A lone aspartate sits beside an alanine-rich patch on the helical surface of TOG array regulator of axonemal microtubules protein 1-like, from Salmoninae. This surface is the site for a series of nanobody variants, each compared with the parent, the best design up to that round. All structures and binding changes described here are computed predictions rather than measurements.

The target sequence, possibly a single domain of the protein: MAQNHMDILMPKLHDICLAIINEVKNLRSAVSCAAMATLGDMYVHLQRAMDSEVEGTARVLLHKASEANTFIRQGANFALGHMVQSCTPTRVMNALLVGGLSHRNAAVRSCTAQHLERLAEVMGMARLLSGKKDLTDRFLIAVSKLAVDPAQEARHHGRNILRNVATNGDFAKMWDKFAPRKERESLREVISKVNLKERNI

The starting nanobody: EVQLVESGGGLVQPGGSLTLSCAASGSVSSIRFRAWYRQAPGKKRELVAGIYSDGSTTYMDSVKGRFTISRDNAKNSVYLQMNSLRAEDTAVYYCAAVLIKDGRASEYWGQGTLVTVSS

Here is the predicted structure of the unmutated complex.
């Protein structure tokens, strides 16, 4: 059996990711940026082979997205963007929601909302609103929380997602089934404006 | 191992322009991030601009719109185009390269090039 680079890399992948995570935490900004660039390149190159590392690496990257240092924030966003484009979407969604949805830091929740919006574009409305347990329910609960988030940026991204999915014919049934009642009530106006826009177009 | 050689520093009047160059030699394929730092007298060394392996760039706030980092992969070089220079840009400028191998970082520095902005 011919061995390829994936077969050699896979036994070491977790140890390499742990070492890179340590360098992401380095106090020197250029070292942290280089480490985050490396994670981004690994997501792009390894694609689904990175799935086992998505949750652990995303958690660190989401925390770095809250840094005051603009170089660190941009580096985190670079790597998270490549993760969203390259890794298995359901693994990415789990990592974003576990690591960022209920985080105390508003910048972390805003970054989560931003990348959840990008992920929703990758997955598409039919899949997101399929009604599948642990997909549709988690997604709509997350969107409902972000759409009323105290942080304006998180709310912005959450409401963008909501407006987009509200145009799909399956939305009303799935929203009614899975979104919490309080959030459904507070978001009624946002959803009704989408329907008015469609009728007038 | 990577060697970095800066050039292009000098004396310039406020509002003037300079281009800094940094040539890399040695094991350049492992470089994940190239950067320019500066250190003014009595101040800490600060990151000014960086360029990622995919060509995307990042800048400190005070130089955005005035400075541009770019690269020429054929020459293994990065450049810092500095426009609309101000007295506060006076510093020794250092290029840096960060390599990641097996998850571990190595950081390499040039010798520095002096930029003086004075009327």
């Amino acid at each position: 059996m011919a061995q390829n680079h994936m077969d050699i890399l896979m036994p070491k992948l977790h140890d390499i990711c742990l070492a890179i995570i340590n360098e992401v935490k380095n106090l020197r900004s250029a070292v942290s940026c280089a480490a985050m660039a490396t994670l981004g390149d690994m997501y792009v190159h390894l694609q689904r082979a990175m799935d086992s590392e998505v949750e652990g690496t995303a958690r660190v990257l989401l925390h770095k997205a809250s840094e005051a240092n603009t170089f660190i924030r941009q580096g985190a966003n670079f790597a998270l963007g490549h993760m969203v484009q390259s890794c298995t979407p359901t693994r990415v969604m789990n990592a974003l929601l576990v690591g960022g949805l209920s985080h105390r830091n508003a910048a972390v929740r805003s970054c989560t909302a931003q990348h959840l919006e990008r992920l929703a574009e990758v997955m598409g409305m039919a899949r997101l609103l399929s009604g599948k347990k642990d997909l549709t329910d988690r997604f709509l609960i997350a969107v409902s929380k972000l759409a009323v988030d105290p942080a304006q940026e998180a709310r912005h991204h959450g409401r963008n997602i909501l407006r987009n999915v509200a145009t799909n014919g399956d939305f009303a049934k799935m929203w009614d089934k899975f979104a919490p009642r309080k959030e459904r009530e507070s978001l009624r106006e946002v959803i009704s404006k989408v329907n008015l826009k469609e009728r007038n177009i | 191992e990577v060697q970095l050689v800066e050039s292009g520093g000098g004396l310039v009047q406020p509002g003037g322009s300079l281009t800094l160059s940094c040539a890399a030699s040695g094991s350049v394929s492992s470089i994940r991030f190239r950067a320019w730092y500066r250190q003014a007298p009595g101040k800490k060394r600060e990151l000014v601009a960086g360029i990622y392996s995919d060509g995307s760039t990042t800048y400190m706030d005070s130089v955005k719109g005035r400075f541009t980092i770019s690269r020429d992969n054929a020459k293994n070089s990065v450049y810092l185009q500095m426009n609309s220079l101000r007295a506060e840009d006076t510093a020794v400028y250092y290029c840096a390269a960060v390599l990641i191998k097996d998850g571990r970082a190595s950081e390499y520095w040039g010798q520095g090039t002096l930029v003086t902005v004075s009327s």

Numbering is sequential along each chain and follows no antibody scheme. At the start, the target's aspartate, Asp41, forms a salt bridge with Arg32 of CDR1 and a hydrogen bond with Ser53 of CDR2. The binder's Phe33 and Val98 cover target Ala30 and Ala34, framework residues Leu47 and Met60 meet target Phe71, and CDR3 reaches target Glu23 and Arg28.

The first round tests G103M in CDR3, and due to this substitution the predicted interaction is severely undermined. Glycine only grazes target Ile16, Ala19, Ile20 and Glu23, whereas methionine rests against Ile16 and Ala19. The backbone of binder Ala105 loses its hydrogen bond to target Glu23, while binder Asp54 gains one to target His82. The loop may accommodate methionine poorly, but these contacts do not explain so large a loss.

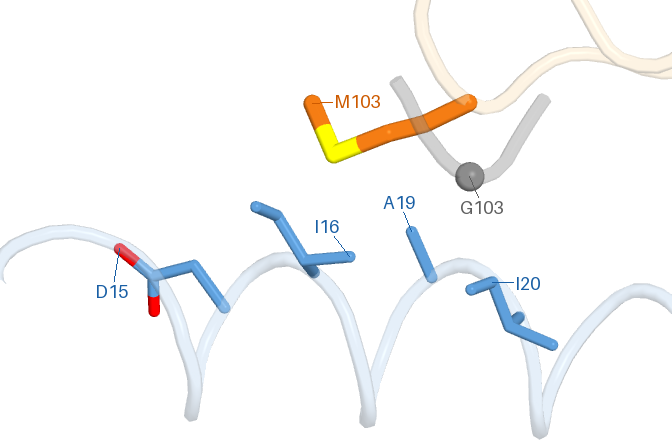
G103M near target Ile16, Ala19 and Ile20, with the old side chain in gray, the new in orange and target residues in blue. Here and below, any dashes link polar atoms that lie close in one sampled model; the text goes by what most predictions agree on, which may be fewer bonds.

In round two, the modelled interaction of the R32G+D54Y variant roughly keeps the strength of the parent, which stays in place. Glycine at binder position 32 gives up the salt bridge to target Asp41 and most of the contact with Ala34. At position 54, aspartate meets only target Phe78, while tyrosine also covers Ala37, Gly40 and His82. A loss in one loop may offset a gain in the other.

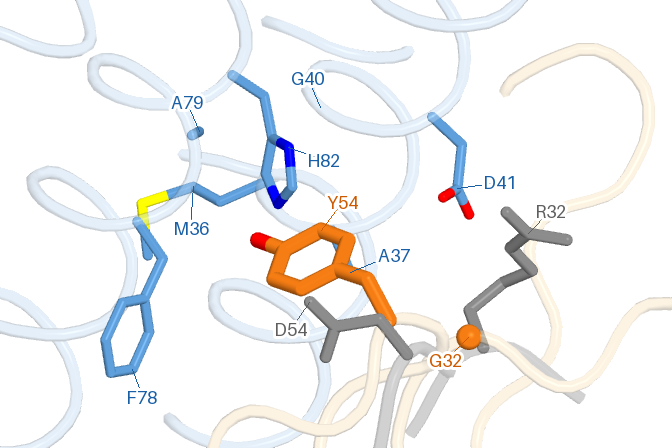
R32G+D54Y with target Ala37, Gly40, Asp41, Phe78 and His82.

Versus the parent, T58A in round three is predicted to bind better, and it is carried forward. This CDR2 position stays against target Phe71 and exchanges a hydrogen bond to Gln74 for simple packing. Binder Tyr52 leaves target Ala37 but gains a hydrogen bond to the Phe71 backbone, and binder Asp54 gains one to target His82. The smaller side chain plausibly lets the loop settle more favorably.

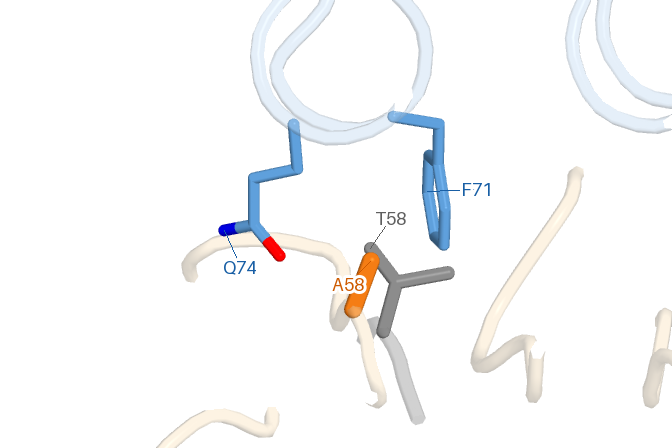
T58A beside target Phe71 and Gln74.

Round four introduces R32N+F33V, which greatly undermines the computed interaction. In the parent, these CDR1 residues supply the salt bridge to target Asp41 and an aromatic cover for Ala30, Cys33 and Ala34. The variant cannot be placed reliably on the target, so its contacts are unknown. Shorter side chains may leave the patch uncovered, although neither substitution can be blamed alone.

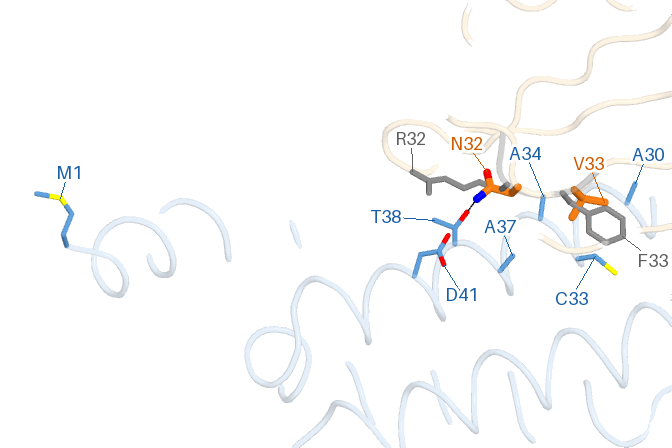
R32N+F33V with target Ala30, Cys33, Ala34 and Asp41.

The R32H+D54Y variant of round five gains predicted strength over the parent and replaces it. Binder His32 forgoes the salt bridge but lies against target Ala34 and Thr38. Binder Tyr54 trades the aspartate's hydrogen bond to target His82 for broad contact with Ala37, Gly40, Phe78 and His82, and binder Tyr52 regains target Ala37. Comparison with round two suggests that histidine fills its position better than glycine, though the parents differ and the gain belongs to the pair.

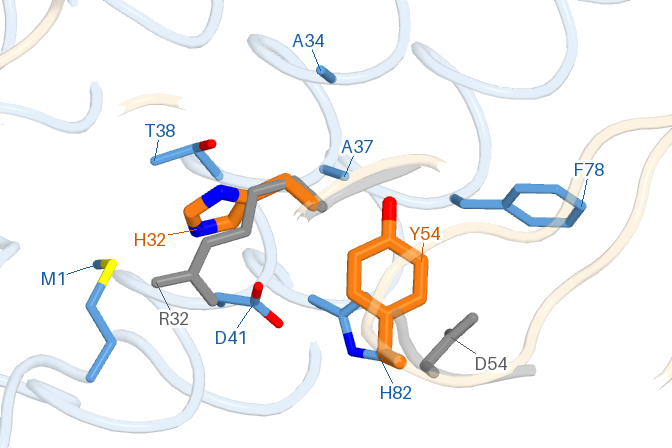
R32H+D54Y among target Ala34, Thr38, Asp41, Phe78 and His82.

Against this new parent, Y52V in round six is expected to bind far worse. The CDR2 tyrosine spans target Cys33, Ala37, Gly75 and Phe78 and hydrogen-bonds to the backbone of Phe71 and Gly75. Valine reaches only Ala37. The small target residues probably leave a hollow between the helices that a short, branched side chain cannot fill.

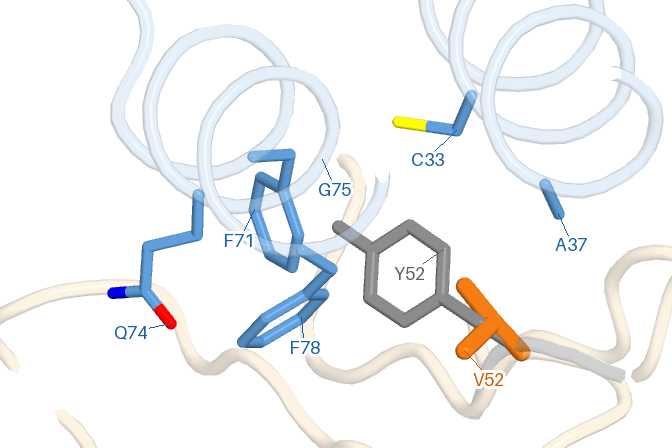
Y52V facing target Cys33, Ala37, Gly75 and Phe78.

Due to Y52F in round seven, the modelled interaction is reinforced, and this variant becomes the parent. Phenylalanine retains the contacts with target Cys33, Ala37, Gly75 and Phe78 while shedding both backbone hydrogen bonds. The ring therefore seems to be what matters. A buried hydroxyl must give up its water, and here its bonds may not repay that cost.

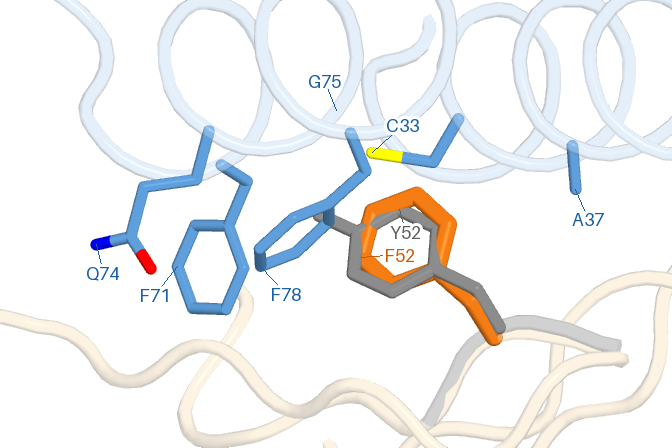
Y52F facing target Cys33, Ala37, Phe71, Gly75 and Phe78.

In round eight, the S53A variant loses predicted strength against the parent. Binder Ser53 hydrogen-bonds to target Asp41, whereas alanine merely brushes Ala37. This hydroxyl appears to earn its place, perhaps because the target carboxylate has no other polar partner on the binder once Arg32 is gone.

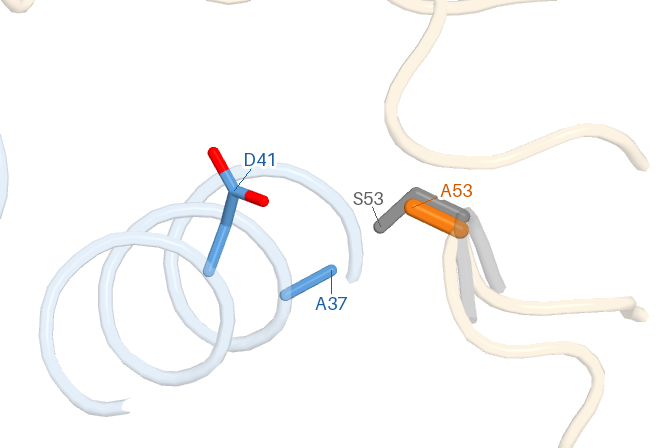
S53A next to target Ala37 and Asp41.

Versus the parent, I100L+A105H in round nine is predicted to bind about equally well, and it is not retained. In CDR3, Leu100 keeps target Ala34 and Ala35 but exchanges Thr38 for Ile20 and Glu23. Binder His105 preserves the alanine's contacts and adds hydrogen bonds to target Glu23 and Arg28. These bring no net benefit to the pair, possibly because water serves those charged residues just as well.

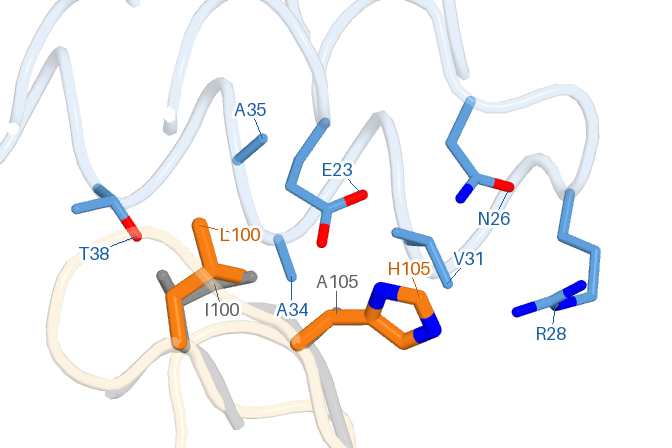
I100L+A105H with target Glu23, Arg28, Ala34, Ala35 and Thr38.

Round ten brings F52E, which undermines the computed interaction. Where the ring fits against target Cys33, Ala37, Gly75 and Phe78, glutamate makes only glancing contact with Ala37, Phe78 and His82. Binder Ser53 also loses its bond to target Asp41, and binder Tyr54 leaves target Phe78. A carboxylate is probably ill suited to this largely nonpolar hollow.

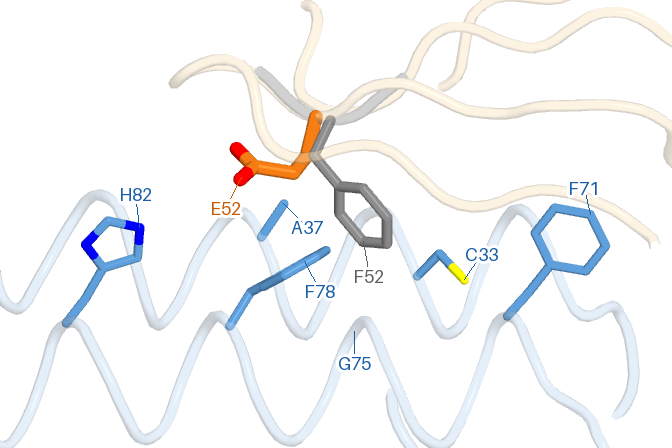
F52E among target Cys33, Ala37, Gly75, Phe78 and His82.

The modelled interaction of Y54P, in round eleven, loses strength against the parent. Proline keeps target Ala37 and His82 and picks up Asp41, but no longer reaches Gly40 or Phe78. Framework Tyr37 also parts from target Ala30. Both the shorter reach and the constrained backbone of proline could contribute.

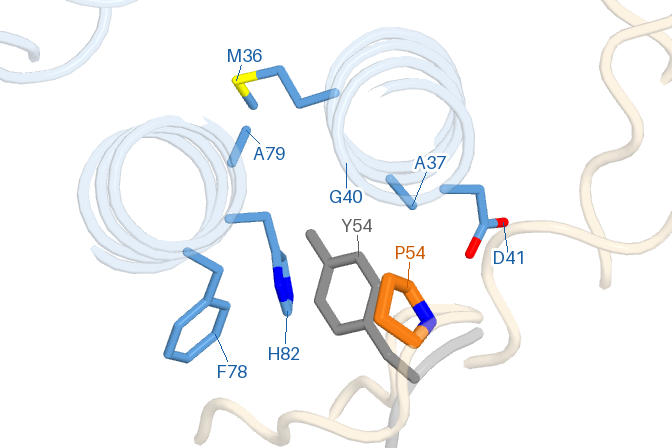
Y54P with target Ala37, Gly40, Asp41, Phe78 and His82.

In round twelve, Y54T+S56G is expected to bind about as well as the parent, which is kept. Binder Thr54 touches target Gly40, Asp41 and His82, giving up Ala37 and Phe78, and glycine retains little of the serine's contact with Phe78. The backbone bond from binder Ala105 to target Glu23 also disappears. An aromatic ring at position 54 thus seems dispensable, at least in this combination.

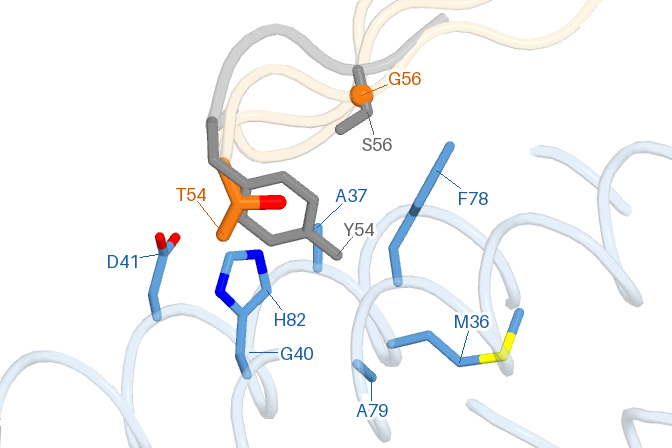
Y54T+S56G near target Gly40, Asp41, Phe78 and His82.

With Y54L+G103K in round thirteen, the predicted interaction is essentially undisturbed, and the parent stands. Binder Leu54 holds target Gly40 and His82 while trading Ala37 and Phe78 for Asp41 and Val44. Binder Lys103 leans on target Ile16 and Ala19, and the Ala105 backbone again loses target Glu23. Methionine does the same in round one, so neither the removal of glycine nor that missing bond is enough to explain the earlier result.

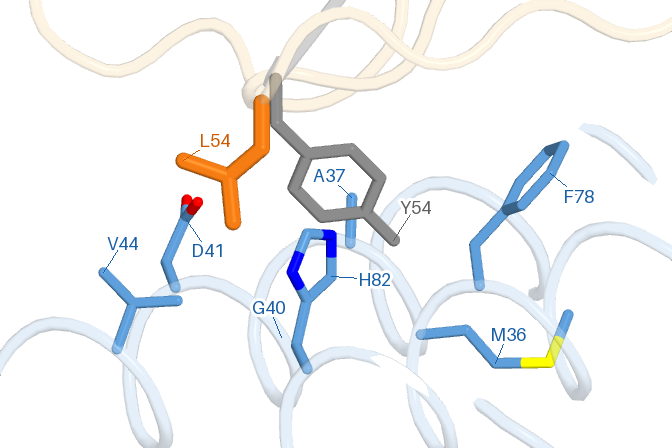
Y54L beside target Gly40, Asp41, Val44 and His82.

The Y54E variant of round fourteen loses computed strength against the parent. Of the tyrosine's target partners, glutamate keeps only Phe78, and binder Phe52 slips off target Ala37. A new backbone hydrogen bond from binder Thr57 to target Gln74 does not compensate. Lost packing and a negative charge close to target Asp41 are both plausible causes.

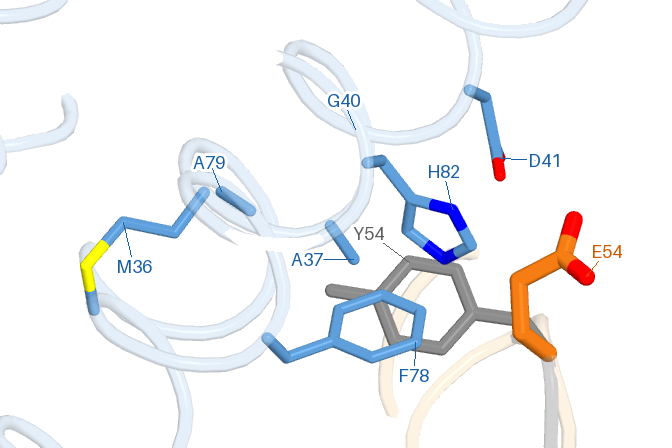
Y54E with target Ala37, Gly40, Asp41, Phe78 and His82.

Versus the parent, Y54F in round fifteen is predicted to bind far worse. The ring still meets target Ala37, Phe78 and His82, and only the Gly40 contact goes with the hydroxyl. The tolerated threonine and leucine variants both preserve that contact, which suggests that it matters, although so small a change does not readily account for the size of the drop.

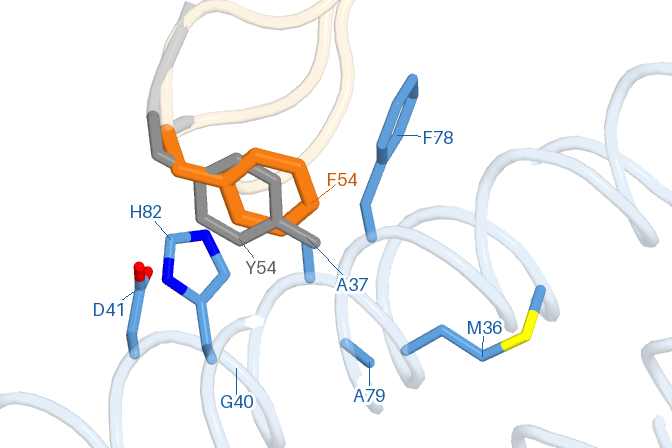
Y54F against target Ala37, Gly40, Phe78 and His82.

Due to Y54N+A58V in round sixteen, the modelled interaction is sharply undermined. Binder Asn54 touches only target Phe78, abandoning Ala37, Gly40 and His82, while binder Val58 adds target Thr70 to the alanine's contacts with Phe71 and Gln74. Asparagine may cover too little surface, and valine may restore the unfavorable bulk of the original threonine, but the two effects cannot be separated.

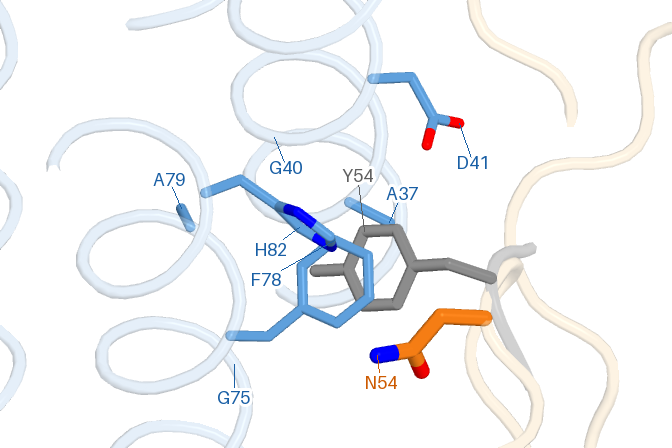
Y54N near target Ala37, Gly40, Phe78 and His82.

The best design overall is the variant from round seven. It carries R32H+Y52F+D54Y+T58A and is predicted to bind far better than the start, with a confidently modelled interface.

Its sequence: EVQLVESGGGLVQPGGSLTLSCAASGSVSSIHFRAWYRQAPGKKRELVAGIFSYGSTAYMDSVKGRFTISRDNAKNSVYLQMNSLRAEDTAVYYCAAVLIKDGRASEYWGQGTLVTVSS

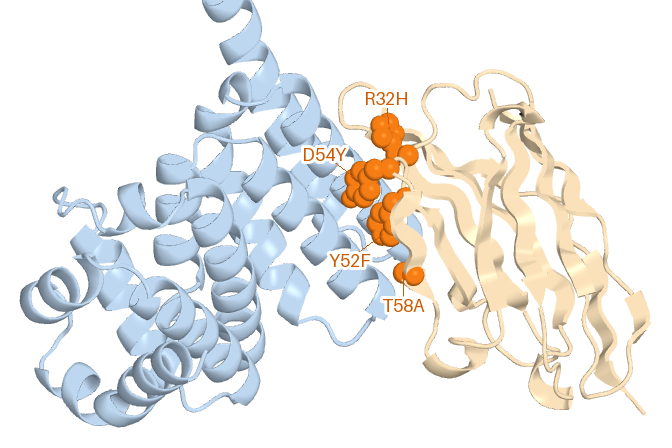
The whole final complex, with the target in pale blue, the binder in pale orange and the side chains that differ from the start as orange spheres.

Taken together, the predictions favor a binder that covers the target's small helical residues with well-fitted, uncharged side chains, especially from CDR2. Position 52 does best with phenylalanine against target Cys33, Ala37, Gly75 and Phe78, position 53 with a serine that hydrogen-bonds to target Asp41, and position 58 with a small alanine beside target Phe71. Position 54 appears to need a side chain that reaches both Gly40 and His82 of the target, as tyrosine does and as threonine and leucine do in paired substitutions. In CDR1, the favored design places His32 and Phe33 over target Ala34 and needs no salt bridge to Asp41. It also retains nonpolar contacts from its own Leu47, Met60, Val98 and Ile100, and the salt bridge from Glu107 to target Arg28, though none of these is tested alone. The predictions disfavor glutamate at binder positions 52 and 54, valine at 52, alanine at 53, proline or phenylalanine at 54, methionine at 103, and the pairs R32N+F33V and Y54N+A58V.